# Mutating a minibinder against a PepSY domain-containing protein

The target is a PepSY domain-containing protein from Actinomycetota.

Target sequence: MDEDHIREHAEKHGKATVAGDLKTAGSDLTPEAVDQAPEVMKAMPRELTGSEVTRVEKDGDAYVAIIEYSGDGAETKVASKWEEREGRHRIVDLRVL

Starting binder sequence: NNDDANAELDAEWLTPEEEYVALKVIAAGPLLIDKTKNKIKTASGERRAQLKKILKALQEILKKLYTTRPSLEQMKEMLKTIRELKKIVNQ

This is the structural model for those sequences.
């Protein structure tokens, strides 16, 4: 149940990121995760054309959703770590794979 | 979503520094709103009234961010305000 919810939420997050929708994508982040965003975004294709959640794994009380972003003929996988914060699942850590 | 389509905040129009500061506000604001709402549920008296004022201020900050094109300095002030309010909420 929580895994399916995380997968759905991560799918929406990826689509918002591709669309440049800062309100939707940014509201999924914690301030800690935003500190990592510049480095992650620098490693991604400049013009994103798609995203796909390729895997969701449990990590203790958290879930890690692997989001594959595509654009400019390239693909980059980002590990997003989701934890419950104040009644919603939010991204607490981002890492380029 | 029509509300998102009418928002003035668009990554394409922002410098990298503006985008980063906007993301800090967007990450911190909704999180603090949710925390404030949760604390209101168990608060009473003067504390409850204080938290309700904070909730309204946070909602107004986000509304301004999403519906106007605040300057970099305005967004930095929004972030500073959110951080100050967070200290009060966490008391």

All structures and binding effects here are computed rather than measured, and they may be mistaken.

## Round 1: leucine 14 to valine, leucine 23 to histidine

Is this variant predicted to bind more strongly than the starting design, the running best for now? No, it appears to bind far more weakly.

The binder's Leu23, in its first helix, rests against target Leu22 and Val34, while its loop residue Leu14 only grazes Leu22. The variant cannot be placed reliably on the target. Polar histidine plausibly suits that greasy patch poorly, though either mutation could be responsible.

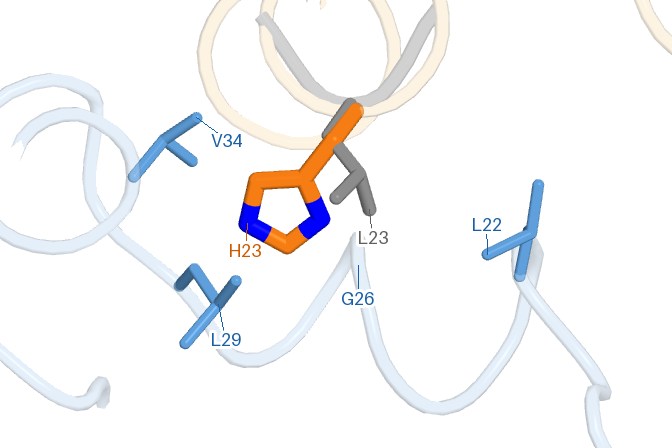
Leucine 23 to histidine, overlaid on the earlier pose near target Leu22 and Val34, with the old side chain gray, the new one orange and target residues blue. Here and below, any dashes link polar atoms that lie close in one sampled model; a bond that most other predictions lack is treated as absent in the text.

## Round 2: aspartate 4 to tyrosine, leucine 31 to glutamine

Consider this pair of mutations. Does it raise, lower or preserve predicted binding? It lowers it sharply.

The binder's Asp4 sits in a loop with no lasting contact, but Leu31, in the first helix, lies against target Arg85, Glu86 and Arg90. No dependable binding arrangement emerges for the variant. Charged residues have hydrocarbon stems, which leucine may cover better than glutamine, although Tyr4 could also contribute.

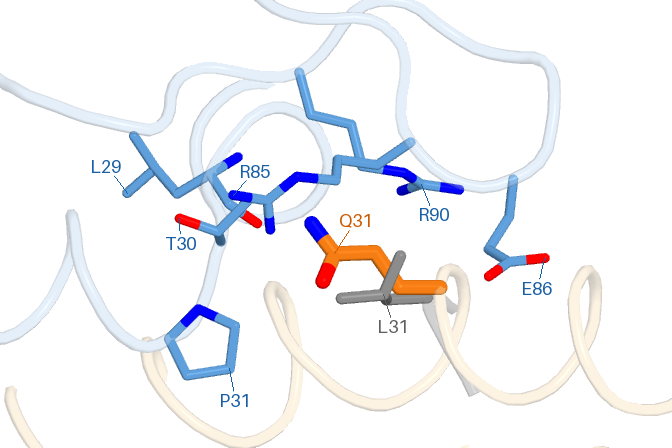
Leucine 31 to glutamine, overlaid on the earlier pose beside target Arg85, Glu86 and Arg90.

## Round 3: leucine 9 to methionine, tyrosine 66 to glutamine

Should this be considered a gain-of-binding variant? No, it is predicted to lose a great deal of binding.

In the second helix, binder Gln66 keeps tyrosine's contact with target Lys23 and adds a hydrogen bond. However, loop residue Met9 loses leucine's hold on target Leu22, the binder shifts, and its Ala11 and Glu19 leave Leu22 too. The new bond apparently cannot make up for those losses.

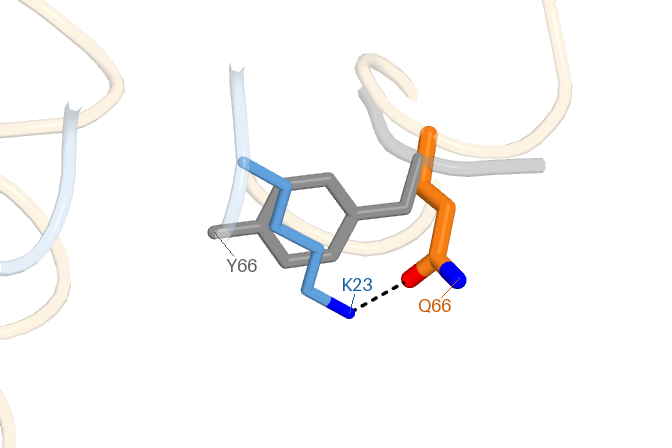
Tyrosine 66 to glutamine beside target Lys23.

## Round 4: aspartate 4 to glutamate, alanine 27 to isoleucine

Do these substitutions tend to improve or spoil modelled binding? They spoil it badly.

The binder's Ala27, in the first helix, nestles against target Leu29, Thr30 and Pro31, and the variant's position on the target becomes uncertain. Crowding by isoleucine is the likelier cause, since the other mutation merely lengthens an acid that had no stable contact.

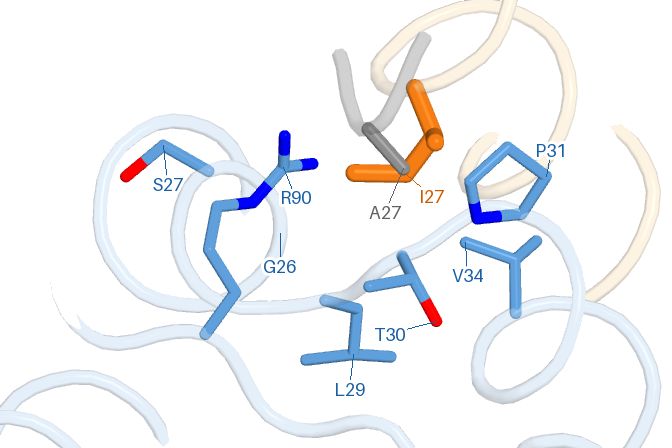
Alanine 27 to isoleucine among target Leu29, Thr30 and Pro31.

## Round 5: leucine 31 to valine

Is the leucine 31 to valine variant predicted to bind more strongly? No, it appears to bind much more weakly.

This mutation alone leaves the binder without a credible docked position. Valine is hydrophobic too, but it is shorter and less comfortable in a helix, so it may fail to cover target Arg85, Glu86 and Arg90 as leucine does.

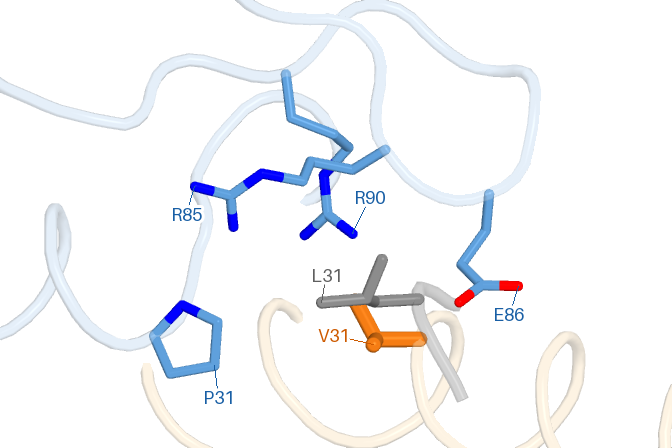
Leucine 31 to valine facing target Arg85, Glu86 and Arg90.

## Round 6: leucine 31 to tyrosine

Consider leucine 31 to tyrosine. Does it raise, lower or preserve predicted binding? It lowers it.

Binder Tyr31 retains target Glu86 and Arg90 but trades Arg85 for Pro31. The binder's Ala27 leaves target Thr30 and Pro31 for Val34, and its Lys24 loses a salt bridge to target Asp35. The ring seems to fit only by disturbing its neighbors, so the starting design remains the running best.

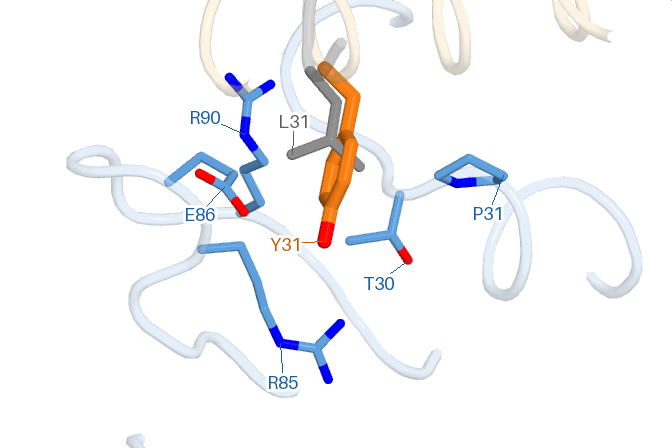
Leucine 31 to tyrosine near target Pro31, Arg85, Glu86 and Arg90.

## Round 7: tyrosine 66 to tryptophan

Should tyrosine 66 to tryptophan be considered a gain-of-binding mutation? No, the predicted loss is large.

The binder's Tyr66 leans against target Lys23, and with tryptophan there is no trustworthy model of the complex. The larger ring may not fit, though that one contact hardly explains so steep a loss.

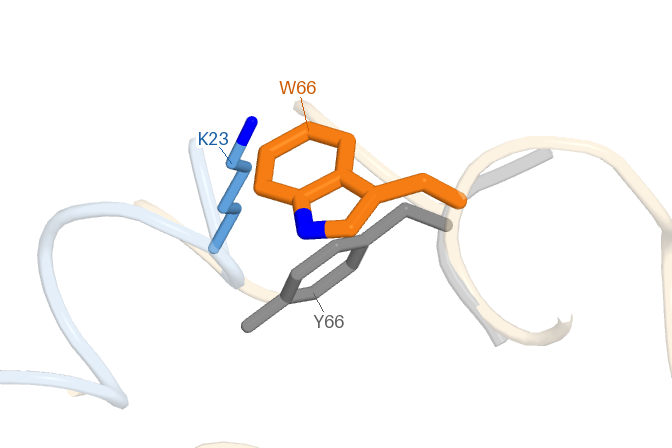
Tyrosine 66 to tryptophan, overlaid on the earlier pose beside target Lys23.

## Round 8: aspartate 10 to lysine

Does aspartate 10 to lysine tend to improve or spoil modelled binding? It improves it, and the variant becomes the running best.

The binder's Asp10 had no regular partner, whereas Lys10 hydrogen-bonds to the backbone of target Ala19. Neighboring Leu9 gains a backbone-to-backbone hydrogen bond with target Leu22, although binder Lys24 loses its salt bridge to Asp35. Removing a negative charge near target Asp21 may help the loop settle.

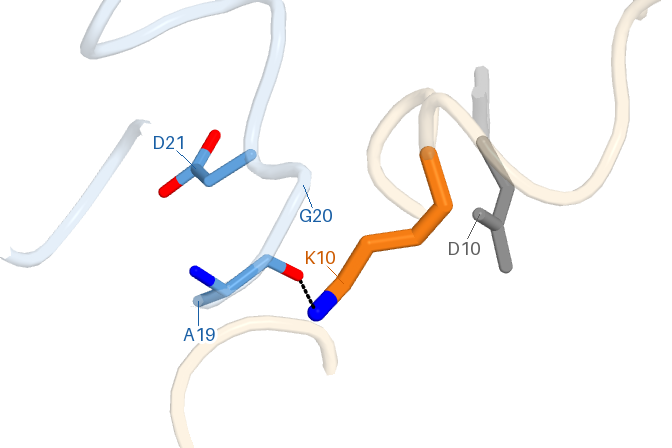
Aspartate 10 to lysine near target Ala19, Gly20 and Asp21.

## Round 9: lysine 10 to tyrosine

Is the lysine 10 to tyrosine variant predicted to bind more strongly? No, it appears far weaker than the running best, so lysine stays.

The mutation removes the side chain that reached target Ala19, and no convincing complex is predicted. A bulky, stiff ring may be hard to accommodate where this binder loop meets the target's backbone.

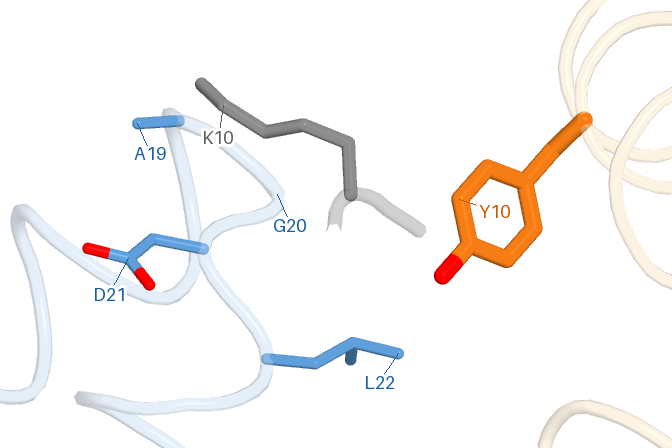
Lysine 10 to tyrosine, overlaid on the earlier pose near target Ala19, Gly20, Asp21 and Leu22.

## Round 10: aspartate 4 to phenylalanine, glutamate 19 to glutamine

Consider these mutations together. Do they raise, lower or preserve predicted binding? They raise it, and both join the running best.

Binder Phe4 makes no consistent contact here, and Gln19, in the first helix, touches target Leu22 as glutamate did. The salt bridge from binder Lys24 to target Asp35 returns. Shedding negative charge may suit this acidic target, but the contacts do not show which mutation helps.

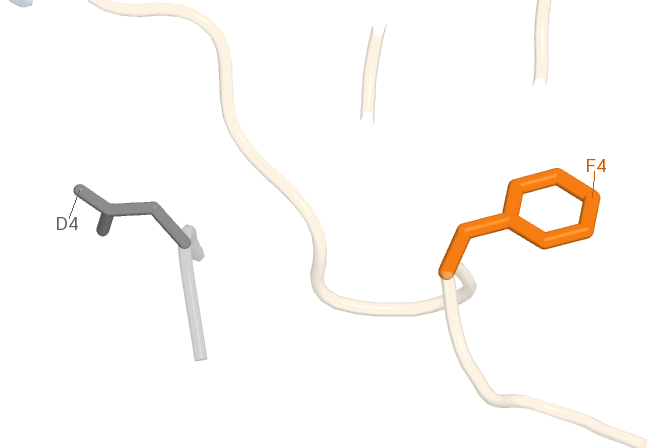
Aspartate 4 to phenylalanine, with the old binder overlaid on the new pose and no target residue near enough to draw.

## Round 11: lysine 35 to arginine, serine 44 to glycine

Should this be considered a gain-of-binding variant? No, predicted binding is about the same, and neither mutation is kept.

In the first helix, binder Arg35 touches target Glu86 as lysine did and adds a salt bridge. Loop position 44 stays clear of the target with either residue. The bridge may be worth little on an exposed surface, or glycine's flexibility may offset it.

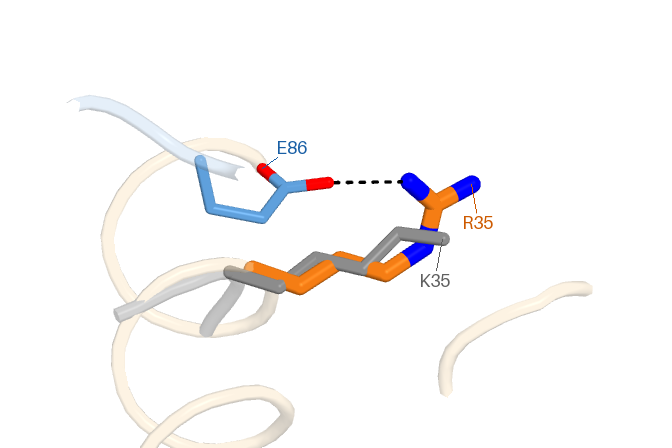
Lysine 35 to arginine beside target Glu86.

## Round 12: leucine 14 to isoleucine, leucine 23 to valine

Do these substitutions tend to improve or spoil modelled binding? They spoil it severely.

Both preserve hydrophobic character, yet the binder finds no clear place on the target. Its Val23 may be too short to span target Leu22 and Val34. As in round 1, though, the peripheral binder Leu14 changes too, so the cause remains open.

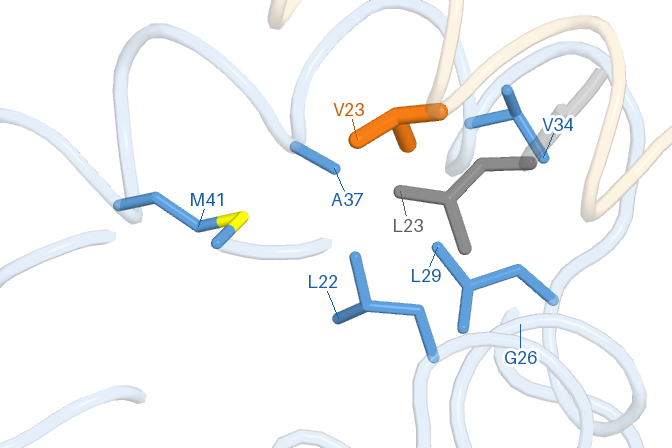
Leucine 23 to valine facing target Leu22 and Val34.

## Round 13: tyrosine 20 to phenylalanine, leucine 31 to aspartate

Is this variant predicted to bind more strongly? No, it appears to bind more weakly.

In the first helix, binder Phe20 still lies against target Val34 and Pro38 but lacks the hydroxyl that bonded to Asp35. Binder Asp31 exchanges leucine's broad contact for a salt bridge to target Arg90, and Ala27 gains a backbone hydrogen bond to that arginine. Meanwhile, binder Asp34 loses its bridge to Arg90, and Lys24 its bridge to Asp35. The new charge pair seems only to displace an existing one.

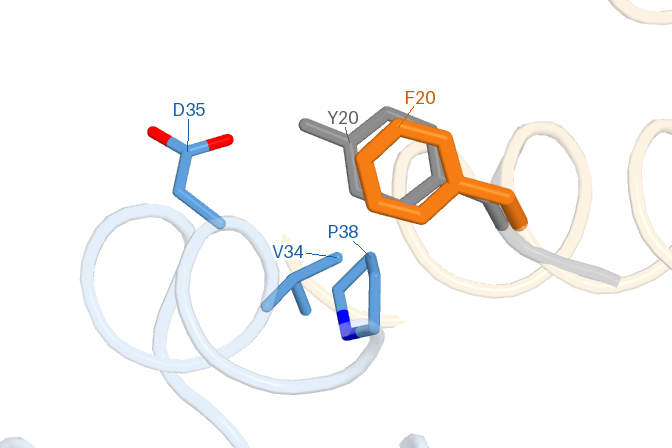
Tyrosine 20 to phenylalanine beside target Val34, Asp35 and Pro38.

## Round 14: proline 30 to serine, lysine 35 to arginine

Consider this combination. Does it raise, lower or preserve predicted binding? It raises it, and both mutations enter the running best.

The binder's Pro30, within the first helix, only brushed target Ser27 and Arg90. Ser30 hydrogen-bonds to Arg90 through both backbone and side chain, and binder Arg35 again forms a salt bridge with target Glu86. The neutral result of round 11 hints that serine matters more, but it is never tested alone.

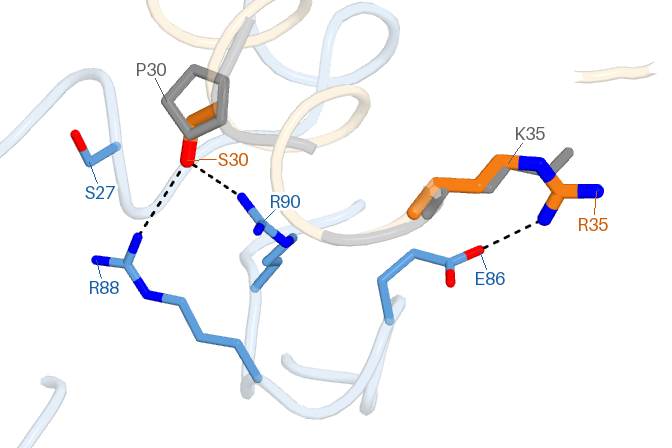
Proline 30 to serine and lysine 35 to arginine near target Ser27, Glu86, Arg88 and Arg90.

## Round 15: alanine 27 to tyrosine, aspartate 34 to proline

Should this be considered a gain-of-binding variant? No, it is predicted to lose binding heavily.

The complex can no longer be modelled with confidence, and either mutation could explain that. Binder Tyr27 puts a large ring where alanine fitted against target Leu29, Thr30 and Pro31. Binder Pro34 removes the salt bridge to target Arg90 and may kink the first helix.

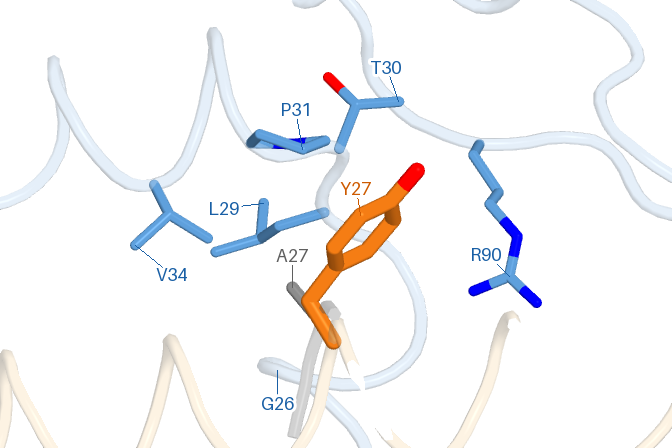
Alanine 27 to tyrosine near target Leu29, Thr30 and Pro31.

## Round 16: tyrosine 20 to arginine, tyrosine 66 to glutamine

Do these substitutions tend to improve or spoil modelled binding? They tend to spoil it.

Binder Arg20 keeps target Pro38 but loses both Val34 and the hydrogen bond to Asp35, and it forms no salt bridge in return. Binder Gln66 again hydrogen-bonds to target Lys23, while Ile26 and Ser30 pick up contacts with target Lys23 and Ser27, respectively. These gains apparently do not repay the loss of the rings.

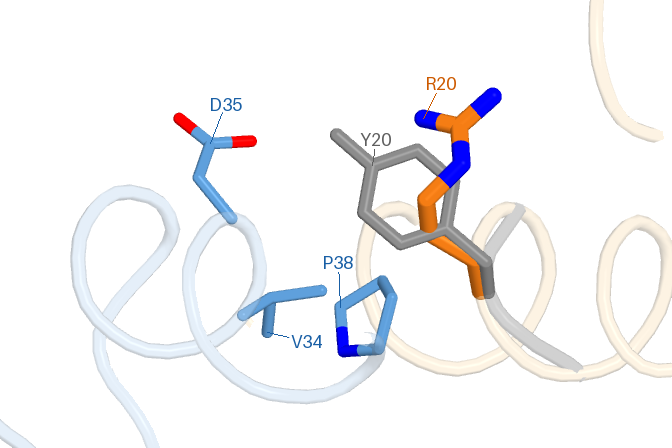
Tyrosine 20 to arginine near target Val34, Asp35 and Pro38.

## Round 17: alanine 7 to lysine, lysine 10 to serine

Is this variant predicted to bind more strongly? No, it appears comparable, and the running best stands.

Binder Lys7 gives up alanine's contact with target Asp21. Lys10 by now only skims target Ala19, Gly20 and Leu22, and Ser10 skims the latter two. The earlier gain at position 10 may therefore owe more to removing aspartate than to lysine's hydrogen bond, though Lys7 could be replacing the lost charge.

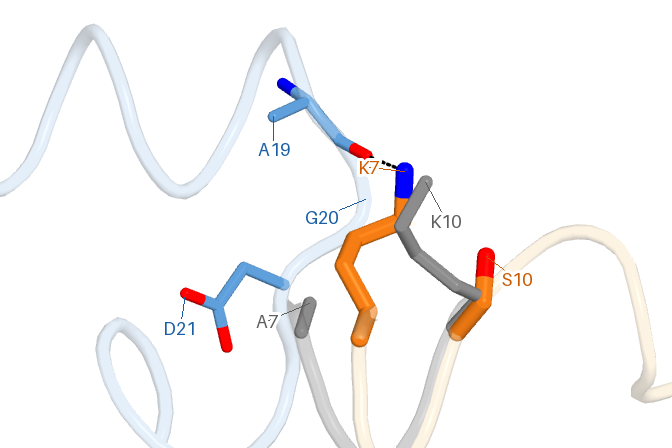
Alanine 7 to lysine and lysine 10 to serine near target Ala19, Gly20 and Asp21.

## Round 18: phenylalanine 4 to methionine

Consider phenylalanine 4 to methionine. Does it raise, lower or preserve predicted binding? It roughly preserves it, and phenylalanine stays.

In the running best, binder Phe4 now lies against target Lys15, Ala16, Ala19 and Asp21. Met4 holds none of these contacts, and binder Ser30 loses its backbone hydrogen bond to target Arg90. The unchanged outcome suggests that the ring's contacts contribute little.

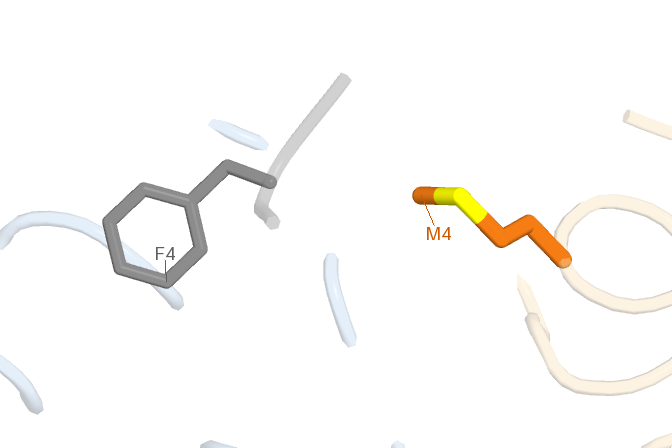
Phenylalanine 4 to methionine, with the old binder overlaid on the new pose and no target residue close enough to show.

## The overall best design

The best design comes from round 14: NNDFANAELKAEWLTPEEQYVALKVIAAGSLLIDRTKNKIKTASGERRAQLKKILKALQEILKKLYTTRPSLEQMKEMLKTIRELKKIVNQ

It carries aspartate 4 to phenylalanine, aspartate 10 to lysine, glutamate 19 to glutamine, proline 30 to serine and lysine 35 to arginine. It is predicted to bind far better than the starting design, with a confidently modelled interface.

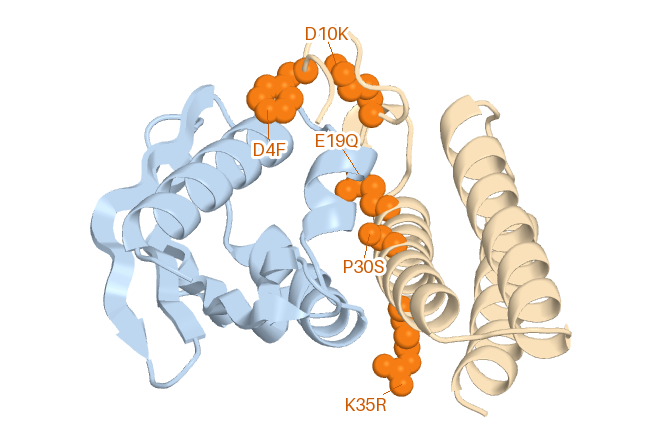
The whole final complex, with the target pale blue, the binder pale orange and side chains that differ from the start as orange spheres.

## What this target wants from a binder

The predictions favor a first helix with closely fitted hydrophobic side chains: Leu23 against target Leu22 and Val34, small Ala27 against Leu29, Thr30 and Pro31, and Leu31 across Arg85, Glu86 and Arg90. They also favor the binder's Tyr20, which combines a ring for target Val34 and Pro38 with a hydroxyl for Asp35, and its Tyr66 beside target Lys23. Of these positions, only 31 and 66 are tested singly.

Around that core, the favored design matches polar partners. Binder Ser30 and Asp34 meet target Arg90, Arg35 and Asn38 meet Glu86, and Lys24 meets Asp35. In the opening loop, binder Leu9 and Ala11 lie against target Leu22 and form backbone hydrogen bonds with Leu22 and Gly20, respectively. Position 10 does well with lysine and appears to tolerate serine alongside Lys7.

The predictions argue against aspartate or tyrosine at binder position 10, bulk at 27, tryptophan at 66, and every tested replacement of Leu31. Proline at 34 is also suspect. An added hydrogen bond or salt bridge does not appear to rescue a design that gives up well-fitted hydrophobic contacts.